The target is a bacterial UPF0033 domain-containing protein, or one domain of it: MVWNSDSHYSNTSSGNNATGHDLECDLRGLRCPMNWVRAKVWLETLPAGSVVRLRLDDARGARELPRAAEAEGYAVLDVVHDAKANEWQILLEK

The starting binder is a nanobody, numbered sequentially rather than by an antibody scheme: QVQLVESGGGLAQAGGSLRLSCAASGRTFDRYIMAWFRQPPGKEREFVAAGVWSRDFTYYADSVKGRFTISRDNAKNTVYLQMNSLKPEDTAVYYCAADDLLRIRPRDGIDYWGQGTQVTVSS

Modelled complex:
């Protein structure tokens, strides 16, 4: 949740600064709707057009967060359930 | 460390109002999401409202939208929950909570909880 580890990297050559791991928010341990509340605060620090990955371990949150995000104008690009890691990953575009 | 102390609970009539206060110790409210939760009798704790100091951002449970307002007084390090148009189903222990935005990974959910204040709404 703290900003990505890439704060030292130049991002002038691309609109987004790289792969999804650079723009990832770990929301595991939080239940709906606090996981969305925390994600939204983080997303507001990012430029428009940023593509990000949210990690959740709350099944209700994984169902409801994409709807909340779309209602606020974010594009939901993918929702992946990683059963081995017991988590969901939601890919969003701001 | 942040300590949270709620006050302002009590008995109210349906249709009435109460204002809860959450006094916080510590100086880092700008880095926390502040929230109110409640636990009705015999039910699990449920989300009520959240706010972020630095961003004019608030979020409410559907059951309280239009009736409850979260606010703060930065000078007093205090968060409020104004509860209007109270209903018997608002009866619960109300908890103040703080979630640290700078923590890399949430552990066991929310970082800090108050001890709660009872709100009872009679018909």
């Amino acid at each position: 949740m703290v900003w990505n580890s890439d704060s030292h990297y130049s991002n002038t050559s691309s609109g987004n600064n790289a792969t999804g791991h650079d723009l990832e928010c770990d929301l595991r341990g939080l239940r709906c709707p606090m996981n969305w509340v925390r994600a939204k605060v983080w997303l507001e620090t990012l430029p428009a057009g940023s593509v990000v990955r949210l990690r959740l371990d709350d099944a209700r949150g994984a169902r409801e967060l994409p709807r909340a995000a779309e209602a606020e104008g974010y594009a939901v690009l993918d929702v992946v359930h990683d059963a081995k890691a017991n988590e969901w990953q939601i890919l969003l575009e701001k | 460390q942040v300590q949270l102390v709620e006050s302002g609970g009590g008995l109210a009539q349906a249709g009435g109002s109460l204002r809860l206060s959450c006094a916080a110790s510590g100086r880092t409210f700008d880095r926390y999401i502040m929230a109110w939760f409640r636990q009705p009798p015999g039910k699990e704790r449920e989300f009520v409202a959240a706010g972020v100091w630095s961003r004019d951002f608030t979020y409410y449970a559907d059951s309280v939208k239009g009736r409850f307002t979260i606010s703060r007084d930065n000078a007093k390090n205090t968060v409020y929950l104004q509860m209007n148009s109270l209903k018997p189903e608002d009866t619960a222990v109300y908890y103040c909570a703080a979630d640290d935005l700078l923590r890399i990974r949430p552990r066991d959910g929310i970082d800090y909880w108050g001890q709660g204040t009872q709100v009872t709404v009679s018909s």

The site centers on a target helix bearing M34, W36, V37, R38, K40 and V41, beside a stretch running from D26 to P33. All three of the binder's CDR loops meet it, as do framework residues F37 and F47. Every structure and binding effect here is computed, not measured in a laboratory.

What happens when the binder takes F57Y in CDR2, with L102Y and P106T in CDR3? Predicted affinity rises, and all three edits carry forward. P106 rested against target L27 and R28; threonine, which can donate hydrogen bonds as proline cannot, bonds to the backbone of D26 and R28. Y57 gains a hydrogen bond to target E44, while Y102 makes no lasting contact. The new bonds plausibly share the credit.

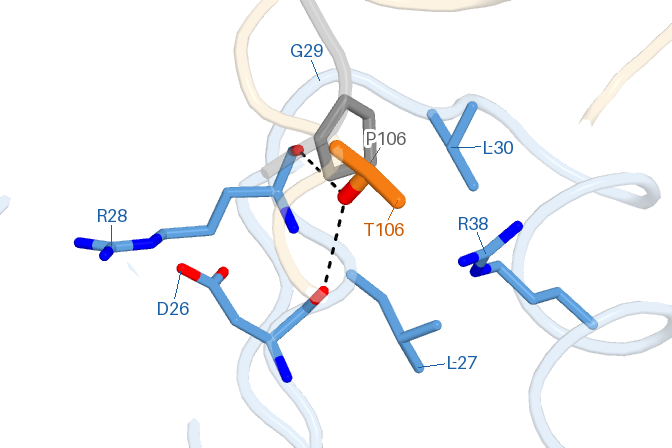
P106T beside target D26, R28 and L30, with the old side chain gray, the new one orange and target residues blue. The close-ups each come from a single predicted structure, whose polar contacts are dashed; the discussion ignores those that don't recur across predictions.

How do G109E and I110L in CDR3 fare? The mutant comes out far behind the best design so far in the prediction. L110 still touches target M34, and E109 gains a backbone bond to target G29, but binder T106 loses its backbone bonds. Replacing flexible glycine may reshape the loop.

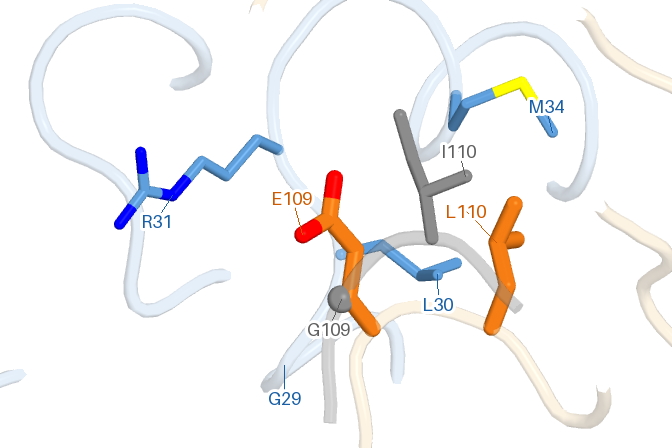
G109E and I110L near target G29, L30 and M34.

What about Y59V in CDR2 with R107Q in CDR3? Predicted affinity falls. Valine keeps contact with target V37 but lacks the hydroxyl that bonded to K40. Glutamine removes a positive charge near target R28, yet also gives up arginine's packing and backbone bond there.

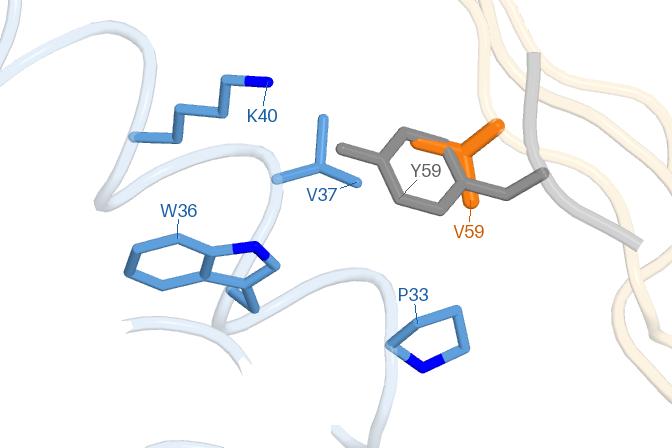
Y59V near target V37 and K40.

Suppose we combine R55K and Y57D in CDR2 with D99P in CDR3? The calculation strongly disfavors this mutant and cannot place it reliably, so its contacts are unknown. Proline cannot keep D99's salt bridge to target R38, and aspartate at 57 might repel target E44.

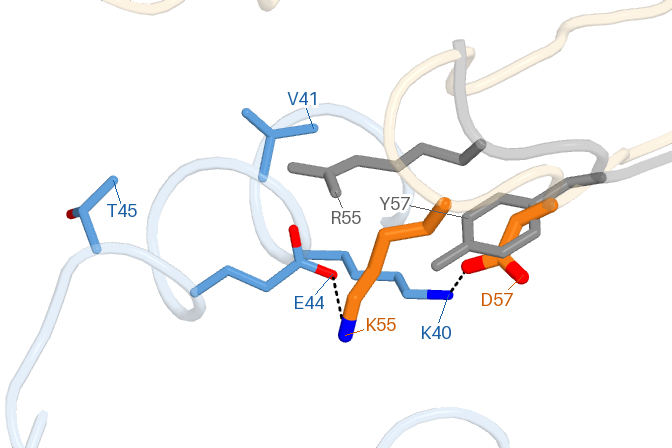
Y57D and R55K near target K40 and E44.

Where do A50F and Y57T, both in CDR2, lead? To a much weaker predicted binder, with no dependable pose. A50 only grazed target M34, and phenylalanine may be too large for that space; threonine, meanwhile, removes the ring that lay against target K40 and E44.

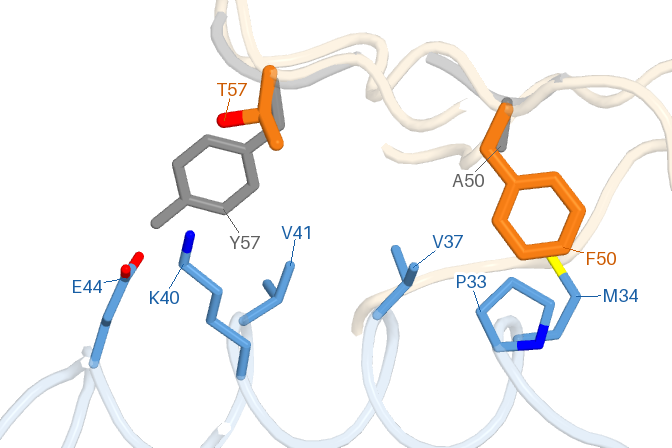
Y57T and A50F laid onto the earlier pose, near target M34, V37, K40 and E44.

What follows from I33V in CDR1, together with Y57W and T106V? The mutant is expected to be a weaker binder. Valine matches threonine's shape without its hydroxyl: position 106 still touches target L30 and R38 but no longer bonds to the target backbone. W57 loses the hydrogen bond to target E44, and the shorter V33 no longer reaches R38.

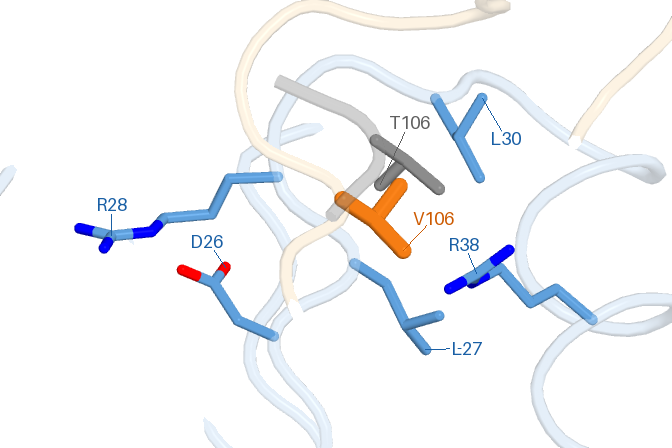
T106V beside target D26, R28, L30 and R38.

And Y32F in CDR1 with R105D in CDR3? This pair comes out ahead in the prediction and is kept. Neither position holds a steady target contact before or after, so contacts do not explain the gain. A more negative CDR3 might suit a site bearing R28 and R38.

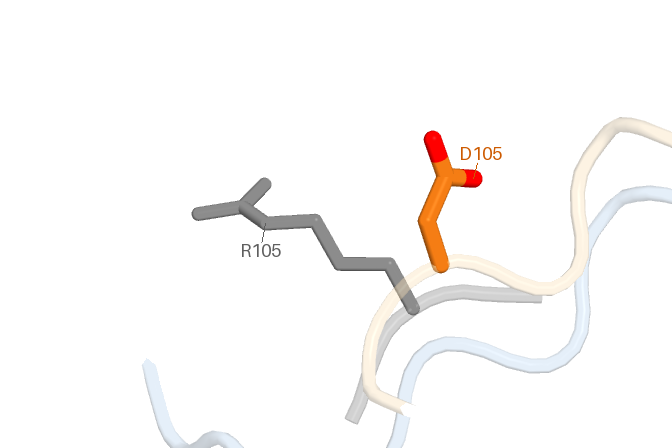
R105D, with no target residue close enough to draw.

What do A35V in CDR1 and I110V in CDR3 do? They lower predicted affinity. Both positions still touch target M34, and binder D99 joins them, so no lost contact accounts for the drop. Enlarging one side chain and shrinking the other may spoil the fit around the methionine.

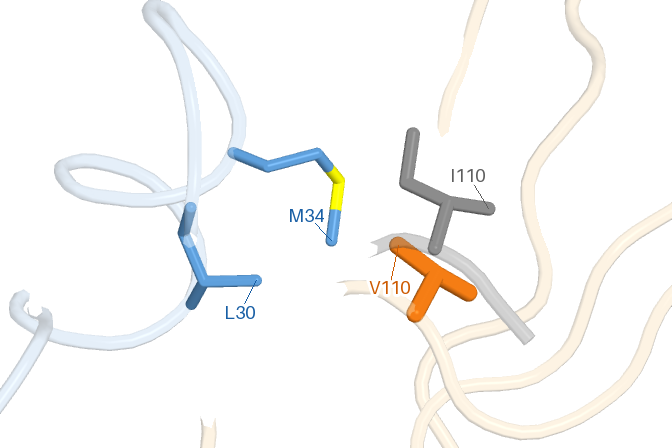
I110V near target L30 and M34.

How does the binder take two tyrosines, R55Y and G109Y? Predicted affinity falls sharply. Position 55 trades its salt bridge with target E44 for packing on V41 and E44, and Y109 finds no steady partner. Although binder Y57 gains bonds to target W36 and E72, T106 loses its bond to target D26 and R107 its bond to R28, again suggesting a disturbed CDR3.

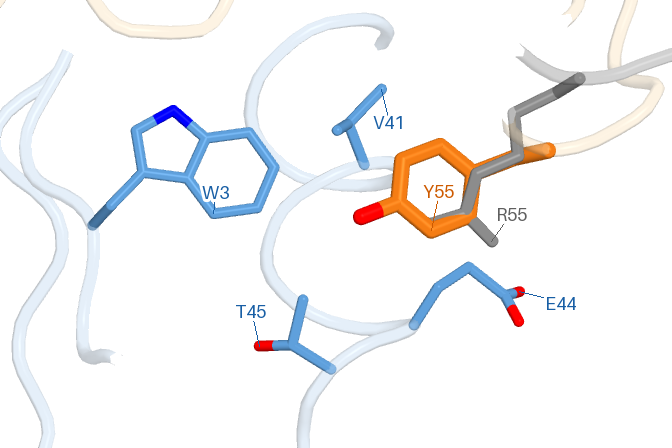
R55Y near target V41, E44 and T45.

What of Y59T, G109R and I110M together? The mutant lands far behind in the prediction, without a trustworthy pose. It replaces the ring on target V37, the branched side chain on M34 and the loop's glycine all at once, so the cause cannot be assigned.

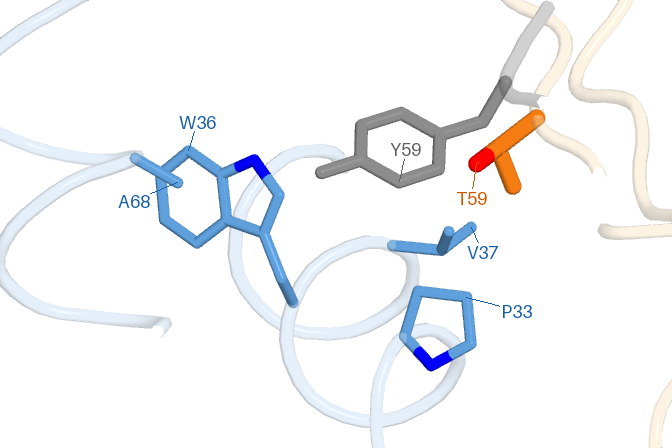
Y59T near target P33, W36 and V37.

What if the reversions F32Y and Y57F accompany R55S? The calculation disfavors the combination. Serine loses the salt bridge to target E44 and gains nothing in return. F57 lies on target V37, K40 and V41 but leaves E44, while position 32 stays out of contact.

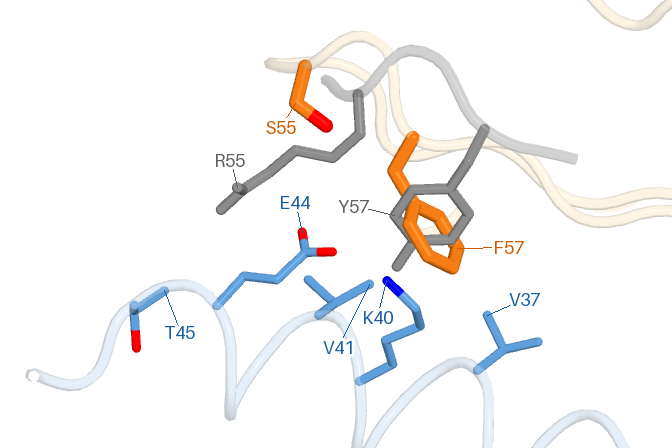
Y57F and R55S near target V37, K40, V41 and E44.

How about I33L, Y57R and D99Q? A much weaker binder is expected. Neutral glutamine touches target R38 but cannot form aspartate's salt bridge, and binder D100 loses its backbone bond to that arginine. L33 keeps target M34 while losing V37 and R38, and R57 has no stable contact. A looser hold on R38 probably contributes.

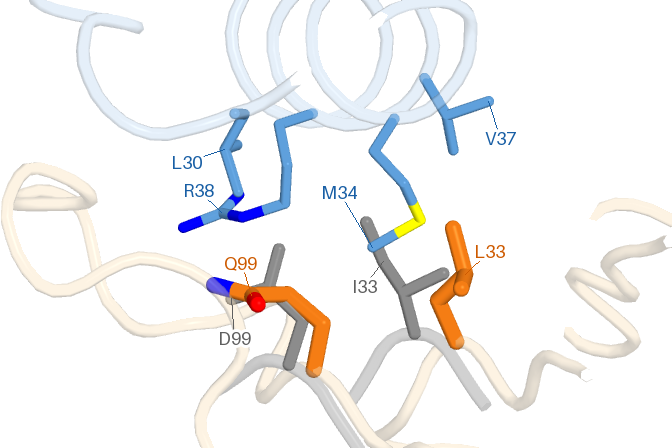
I33L and D99Q near target M34, V37 and R38.

And if I33L comes with the CDR3 edits I104N and R107K? Predicted affinity drops steeply. Leucine, branching differently from isoleucine, again misses target R38. N104 loses a hydrophobic contact with target V2, and K107 keeps the backbone bond to target R28 but not the packing.

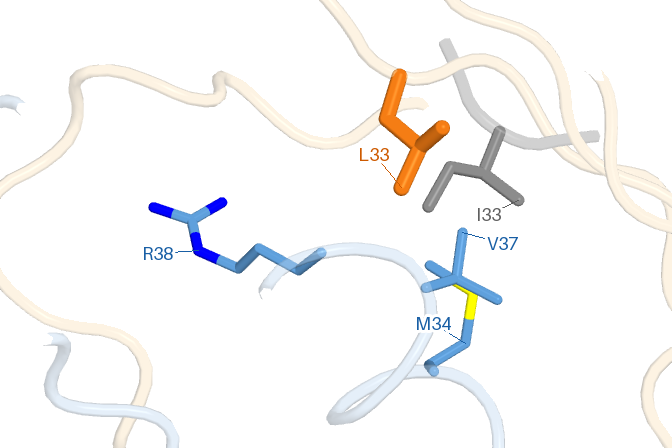
I33L beside target M34, V37 and R38.

What comes of R55A in CDR2 with I104E in CDR3? The calculation favors this mutant, which becomes the best design so far. Alanine gives up the salt bridge to target E44 and settles against V41, while E104 lets go of target V2. Binder Y57 now touches target V37 and hydrogen-bonds to W36 and E72, which may outweigh those losses.

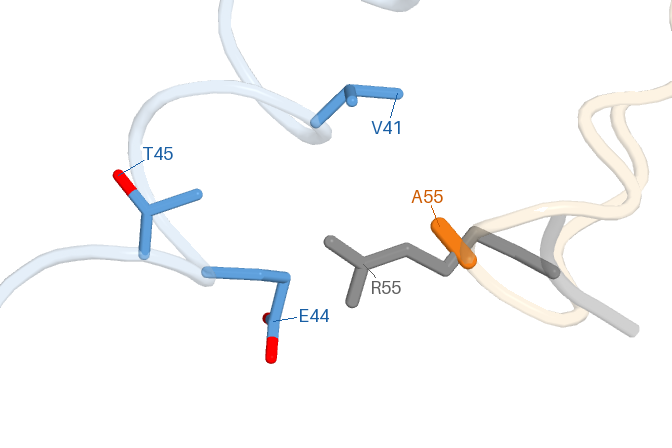
R55A near target V41, E44 and T45.

What happens on restoring three starting residues with Y57F, D105R and T106P? The mutant falls behind in the prediction, and its pose shifts. Without a hydroxyl, F57 cannot bond to target W36 and E72. Proline forfeits the bonds to the target backbone, and R105, though it touches target D26 and L30, brings positive charge close to R38.

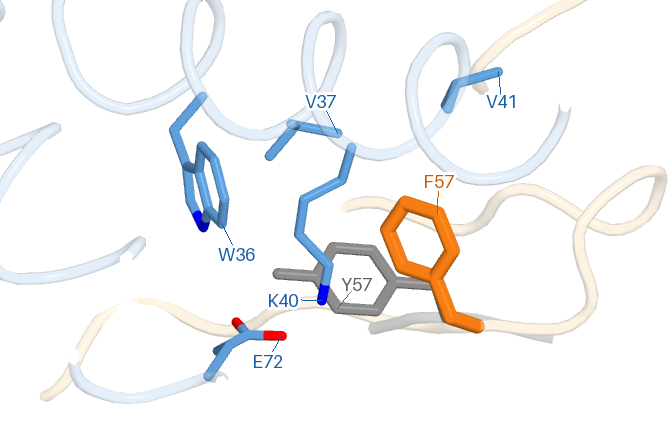
Y57F near target W36, V37, K40 and E72.

How do T28S and F29V in CDR1 fare with D111A in CDR3? Predicted affinity rises, and these edits are kept. None of the three binder positions steadily touches the target in either form, so the contacts offer no explanation. An indirect effect on loop shape is possible.

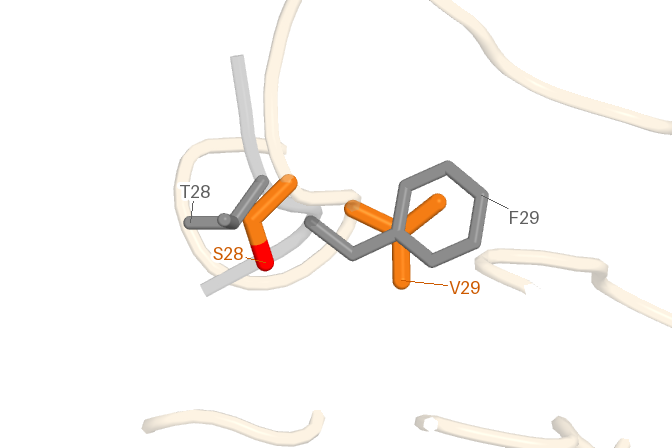
T28S and F29V, with no target residue close enough to draw.

What should we expect from Y59F and T106I? A weaker binder, by the calculation. F59 keeps tyrosine's packing on target P33, W36 and V37 and adds A68. I106 packs too, but loses threonine's bonds to target D26 and R28, and binder R107's backbone bond goes as well. Those lost bonds are the likelier cause.

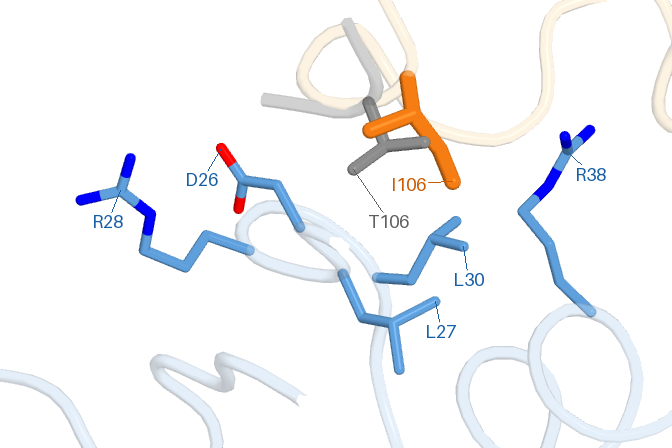
T106I beside target D26, R28, L30 and R38.

Where do Y57R and Y59F lead, joined by R103H in CDR3? The calculation heavily disfavors the mutant and finds no reliable pose. Arginine at 57 replaces the tyrosine that bonded to target W36 and E72, and might repel K40. Whether H103 could keep R103's backbone bond to target R38 is unknown.

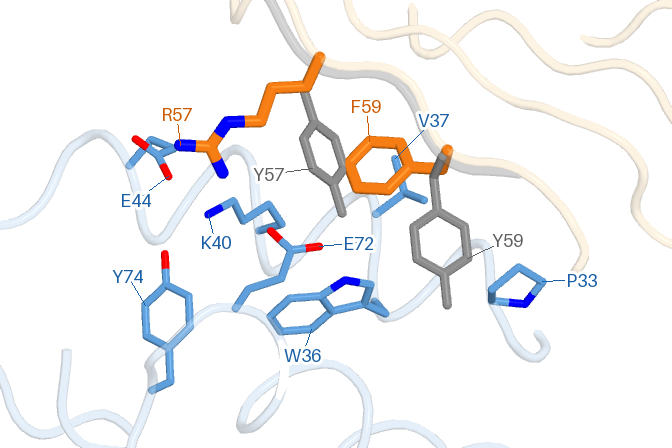
Y59F and Y57R laid onto the earlier pose, near target W36, K40 and E72.

The best design overall carries T28S, F29V, Y32F, R55A, F57Y, L102Y, I104E, R105D, P106T and D111A. It comes out far ahead of the start in the prediction, with a confidently modelled interface.

Its sequence is: QVQLVESGGGLAQAGGSLRLSCAASGRSVDRFIMAWFRQPPGKEREFVAAGVWSADYTYYADSVKGRFTISRDNAKNTVYLQMNSLKPEDTAVYYCAADDLYREDTRDGIAYWGQGTQVTVSS

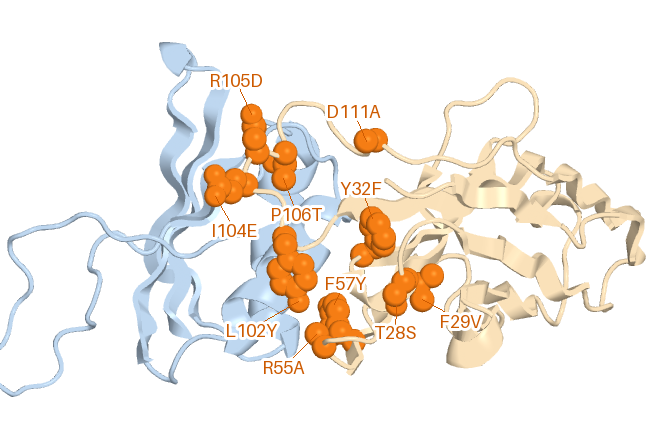
The final complex, with the target pale blue, the binder pale orange and side chains that differ from the start as orange spheres.

So what does this target want? The predictions favor a hydrophobic cradle for target M34, made by binder I33, A35, F37, F47 and I110, with A50, V52, A55 and Y59 covering target V37 and V41. They favor an acidic D99 against target R38, supported by backbone bonds from CDR3. They also favor two binder hydroxyls: T106 for the backbone of target D26 and R28, and Y57 for target W36 and E72. Acidic residues at binder 104 and 105 accompany predicted gains without steady contacts.

Because the edits come in groups, each single-position preference is an inference. With that caution, the predictions argue against replacing binder G109, reshaping the side chains around target M34, removing the charge of binder D99, or trading the hydrogen bonds of Y57 and T106 for hydrophobic contact alone.